How can a small protein grip a surface that mixes positively charged arginine and lysine with acidic groups and exposed aromatic rings? Burying a charge costs it its water, so polar partners must be placed precisely, while nonpolar ones must fit in shape. The target posing this problem is a SixA phosphatase family protein from Microbacterium, and the starting design is a 91-residue minibinder.

Target: MIRLTIARHAKSDWSDGALSDHDRPLNRRGERDAPLMAARLTEADVHPAVLLSSTAVRALTTARVFGDALGLPVDARQDLYGASADELLSAATSSGADDVMIVAHDPGMTDLAGRLSRGRIDRMPTCAIATFAWETDDWTLVDAIEPASWDHLTPR

Starting binder: RKLLGVNWDEVTPQAKEMISDFLFAVPKVAEQIGRTPEEVERGFAEFVQRAMADKANREKTFGEFDSAWMLLEEEDTEEARNLILEFLGLN

Computed backbone of the complex, before any changes:
């Protein structure tokens, strides 16, 4: 069985004009939402073997909160910064694991969640989590078949 | 993207996220500020075009919009509604 958990990073702060987009930290809403959603992960049956994240500070900060809750190190990947839905799925398929979690960005996250849920998820707000499971061991099939189960958790 | 009339490759990832989030929220924002979704979408497209035309300030301008929109979401007050109307050129 293949499992994919995707999460959009928590809300970032735009106020420091000296910081690049990549380096913007979480804002106060994001700092509140990340541990809230981490608690929701521990309450759900989510046990990924690997946790991937964009290198962007907002994604990596969110992923570290999730990693602490899950007991997993974060594998920071620059190719996940601003990644498209196809790039997100490619990262999962090339990870070497059959149960993968990724923390990254919109619009790729909403696009991928919408695709894998067959249109049932219409939005991934910041810090939202979507989990999918397929009755297959073949990553190349997940985009073509309906998941056996899925769940969508949002902070509000 | 093409409807906004801007070079999408020049838009930063966080600005792309804010733009995508707002476009999804247009029906709700329209209800909150007493306008049609079409008016809000058009006003937002013009706002993005104006922001992108000012390379030196575009990221600051997007951040200011995002802050006003967060205020509207959290405290749907007349002041917050008026800030959004002003940004969208609908006042």

All structures and outcomes here come from computer prediction and scoring of the interface, not from experiment. Each candidate is built on, and compared with, the incumbent, the best design so far. Mutations are always in the binder.

## Candidate 1

What happens with D21E and F24A in helix 1, plus E59Q in helix 3?

Result: Predicted binding is greatly reduced. Binder D21 forms salt bridges with target R8 and R123, whereas the longer glutamate keeps only R8. Alanine loses the phenylalanine's contact with target D122. Glutamine trades a salt bridge to target R24 for contact with W14 and R24. The lost pairings plausibly matter, but no single mutation can be blamed.

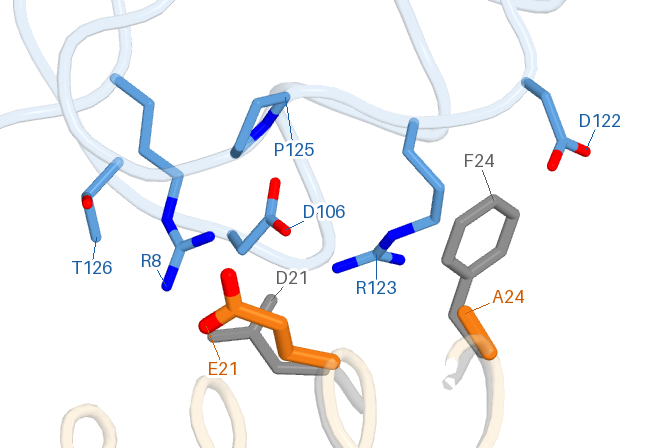
D21E and F24A near target R8, D122 and R123, with old side chains gray, new ones orange and target residues blue. Each close-up shows one of several predicted models, with close polar atoms joined by dashes; only those that persist from model to model count as bonds in the text.

## Candidate 2

How does S20F, in helix 1, fare?

Result: It underperforms in silico. Serine only grazes target P107 and R123, while phenylalanine rests against P107. Aromatic rings often suit proline, so this new contact does not explain the decline.

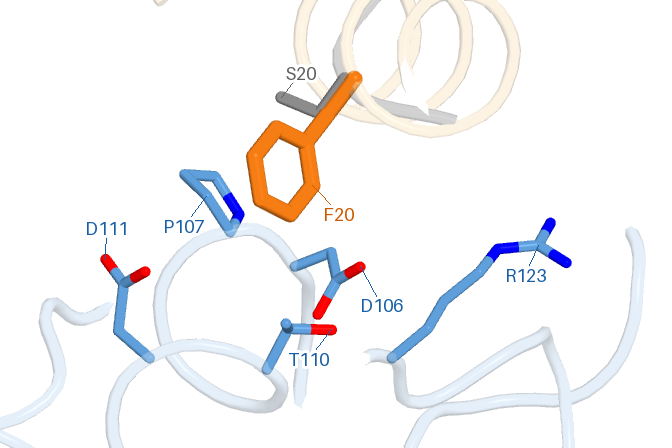
S20F with target P107 and R123.

## Candidate 3

What does D66E do in helix 3?

Result: The candidate is far inferior by the score. Glutamate keeps the salt bridge to target K11 and adds contact with W14. Since the charge is preserved, the extra length may be what fits poorly.

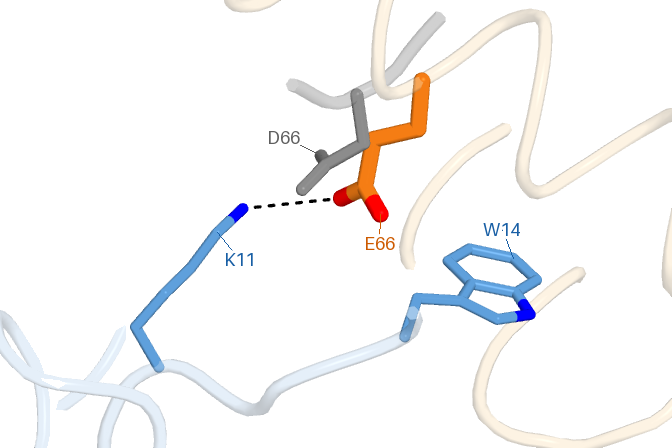
D66E with target K11 and W14.

## Candidate 4

And D66S at the same position?

Result: This is a poorer predicted binder. Serine touches target W14 but gives up the K11 salt bridge. It costs less than glutamate, suggesting that size matters here as well as charge.

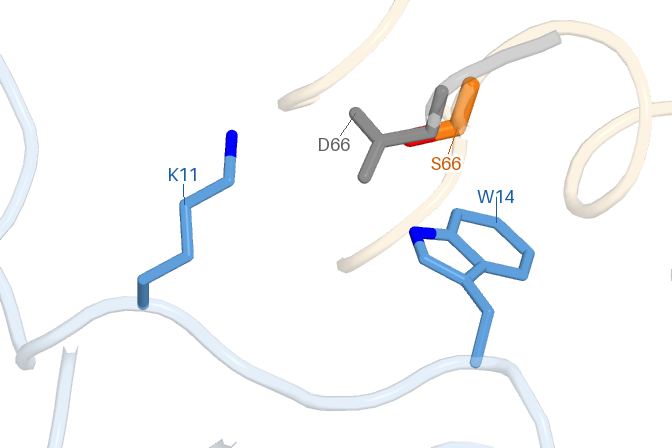
D66S with target K11 and W14.

## Candidate 5

What follows from E73I in helix 3?

Result: Predicted binding is reduced. Glutamate pairs with target R29, which isoleucine only brushes. Losing a charged partner for that arginine is the likely cost.

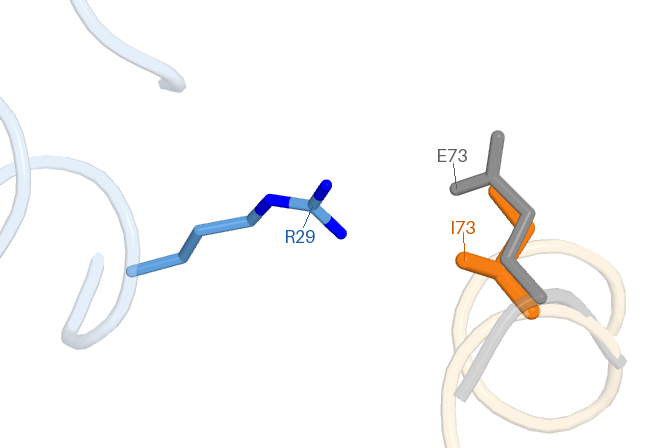
E73I with target R29.

## Candidate 6

How do S20P and F24Q in helix 1 combine with E59I in helix 3?

Result: The candidate underperforms badly in silico. Proline hardly reaches target R123. Glutamine hydrogen-bonds to R123 but loses the contact with D122, and isoleucine gives up the salt bridge to target R24. Binder T12, P13 and Q14 also lose contacts. Proline may distort the helix, though its effect is not isolated.

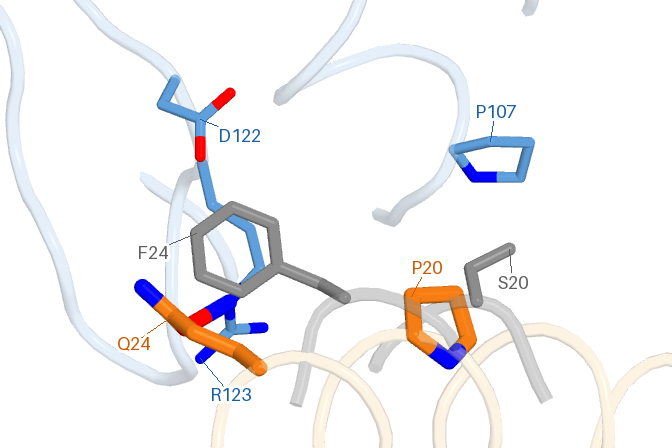
F24Q and S20P with target P107, D122 and R123.

## Candidate 7

What if E74R reverses a charge in helix 3?

Result: It is inferior by the score. The salt bridge to target R29 disappears, and the new arginine finds no lasting partner, perhaps because like charges repel. Binder M70 also loses contact with target K11.

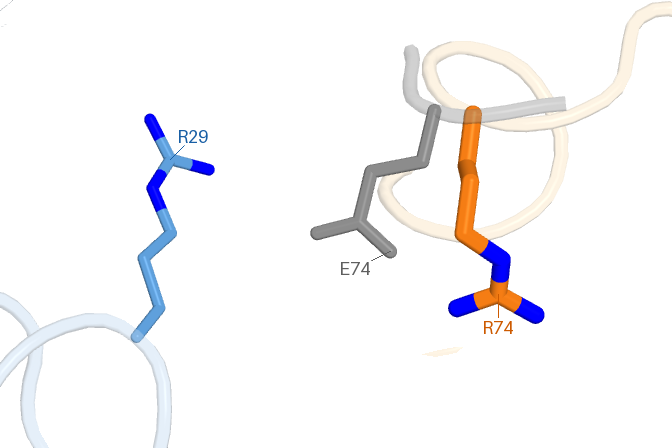
E74R with target R29.

## Candidate 8

What does R1M do in the binder's N-terminal loop?

Result: Predicted binding is improved, and this candidate becomes the incumbent. Neither arginine nor methionine stays in touch with the target, so the contacts offer no explanation.

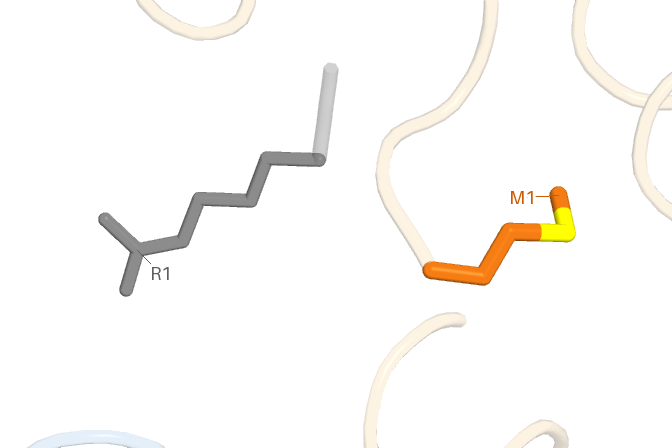
R1M, with the old binder overlaid on the new pose and no target residue near enough to draw.

## Candidate 9

How does D66E behave alongside M1?

Result: It is a much poorer predicted binder. In this incumbent, aspartate both pairs with target K11 and touches W14, while glutamate keeps only the pairing. Binder Q14 and M18 gain contacts with W14, evidently without compensating. Length again seems the likely problem.

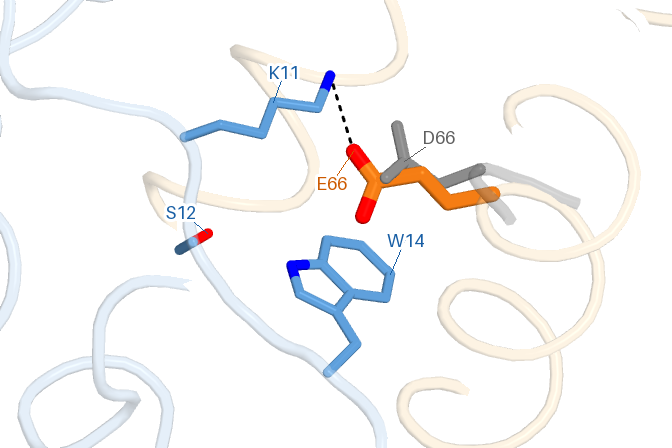
D66E with target K11, S12 and W14.

## Candidate 10

What about D66S in this background?

Result: Predicted binding is reduced. Serine retains contact with target W14 but cannot form a salt bridge to K11, and binder M70 loses its K11 contact too. Being small appears insufficient without the charge.

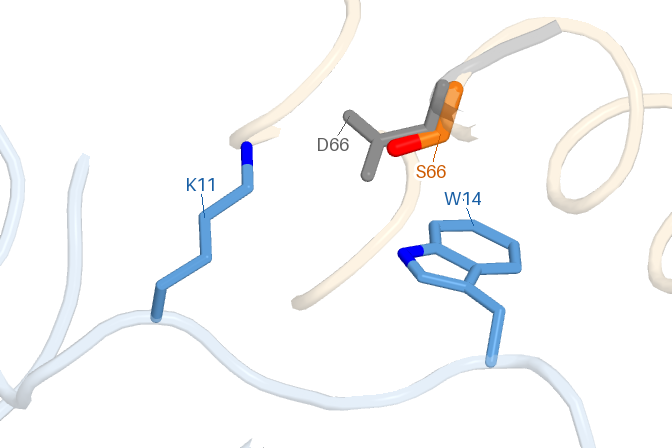
D66S with target K11 and W14.

## Candidate 11

How does the nonpolar substitution D66I compare?

Result: It is far inferior by the score. Isoleucine lies against target W14, but the K11 salt bridge is gone, as are the contacts of binder P13 with target D21 and binder M70 with target R29. Together, the variants suggest that position 66 needs to be both short and acidic.

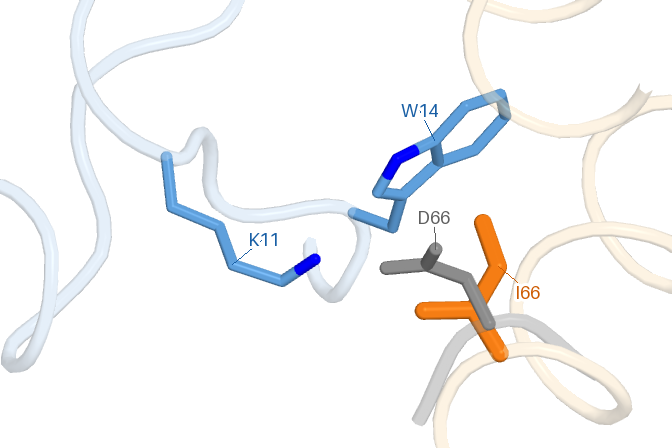
D66I with target K11 and W14.

## Candidate 12

What does Q14L do in helix 1?

Result: It outperforms the incumbent in silico and replaces it. Glutamine hydrogen-bonds to target S12 and R24. Leucine gives up those bonds but nestles among target S12, W14, R24 and R58, keeping the backbone hydrogen bond to target D21. Binder T12 gains a hydrogen bond to that aspartate, while binder E59 loses its R24 salt bridge. The tryptophan ring and arginine stems probably favor a nonpolar neighbor.

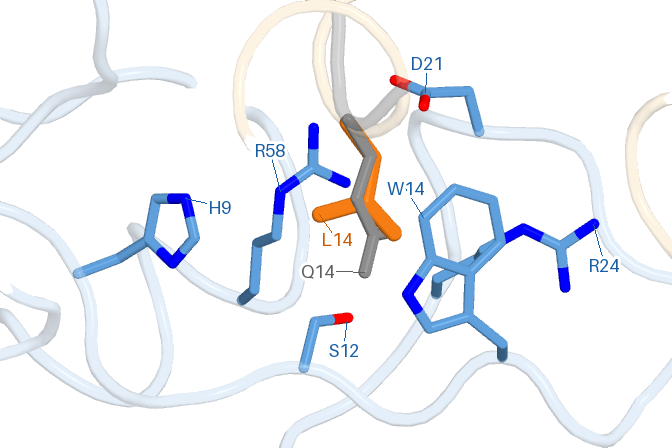
Q14L with target S12, W14, D21, R24 and R58.

## Candidate 13

What comes of P13I and S20F in helix 1, together with M70E in helix 3?

Result: The candidate is a better predicted binder, and all three mutations are carried forward. Isoleucine keeps proline's contacts with target Y81 and G82, exchanging target D21 for H105. Phenylalanine trades a backbone hydrogen bond to target R123 for contact with P107. Glutamate drops methionine's contact with target K11, but hydrogen-bonds to N27 and forms a salt bridge with R29.

Elsewhere, binder K16 reaches target P107 and binder M18 and D66 gain interactions with W14, while binder E17 loses its salt bridge to target R58. Nonpolar fit and charge pairing may both help, but credit cannot be divided, and S20F alone was unfavorable in the starting design.

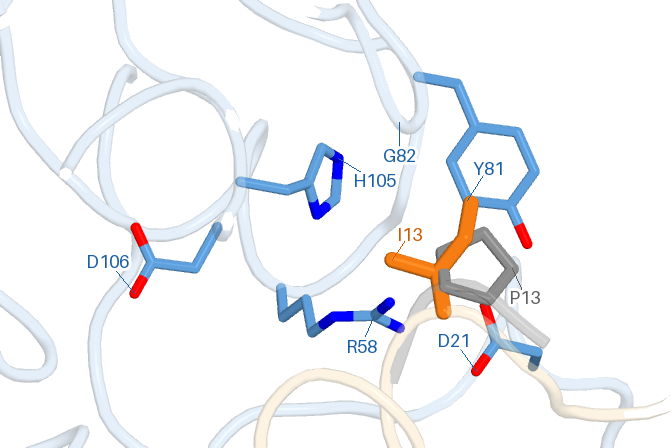
P13I with target D21, Y81, G82 and H105.

## Candidate 14

How does M18L fare in helix 1?

Result: Predicted binding is essentially unchanged, so the incumbent stays. Both side chains lie against target W14, suggesting that either nonpolar group serves. Binder L14 gains contact with target R24, while binder D66 loses its hydrogen bond to W14.

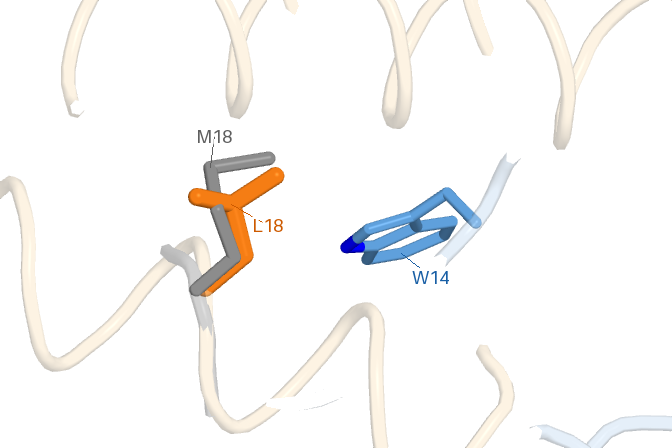
M18L with target W14.

## Candidate 15

What is the effect of E59L in helix 3?

Result: It is about level by the score and is not adopted. Glutamate now only skims target W14 and R24, whereas leucine sits against both and G17. Binder E70 loses its salt bridge to target R29, which may offset the added contact.

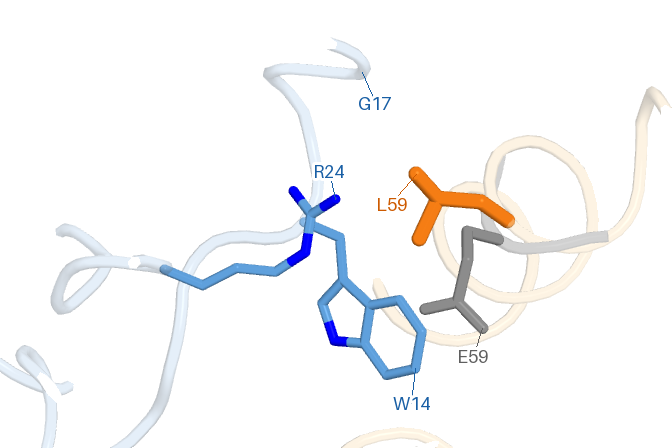
E59L with target W14, G17 and R24.

## What this target wants

The best design is candidate 13, carrying R1M, P13I, Q14L, S20F and M70E. It is a far better predicted binder than the start, and its interface is modelled with confidence.

Final binder: MKLLGVNWDEVTILAKEMIFDFLFAVPKVAEQIGRTPEEVERGFAEFVQRAMADKANREKTFGEFDSAWELLEEEDTEEARNLILEFLGLN

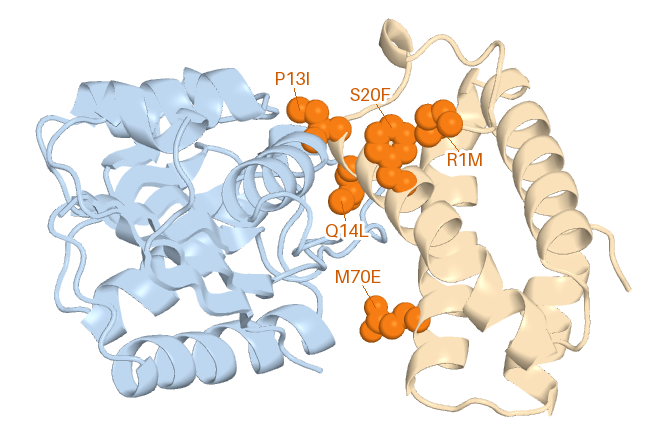
The final complex, with the target pale blue, the binder pale orange and side chains that differ from the start as orange spheres.

The predictions favor acidic side chains facing the target's basic residues. On helix 1, binder E17 pairs with target R8 and hydrogen-bonds to H9 and the backbone of D106, while binder D21 bridges R8 and R123. E17 was never mutated, and D21 only alongside other changes. On helix 3, the evidence is clearest for aspartate at 66, opposite target K11. Glutamates at 73 and 74 are favored opposite target R29, where binder E70 joins them.

Beside these charges, the predictions favor nonpolar contact, most clearly leucine at 14 against target W14 and R58. Binder F62 and M18 also line that tryptophan, and leucine does about as well at 18. Binder I13 by target Y81, F20 by P107 and F24 by R123 complete the surface, though none is shown to help on its own. Position 59 accepts glutamate or leucine in the final design.

The models argue against lengthening or neutralizing binder D66, removing or reversing the acids at 73 and 74, and, less certainly, putting proline at 20 or replacing F24. They also caution against assuming that an added contact improves predicted binding.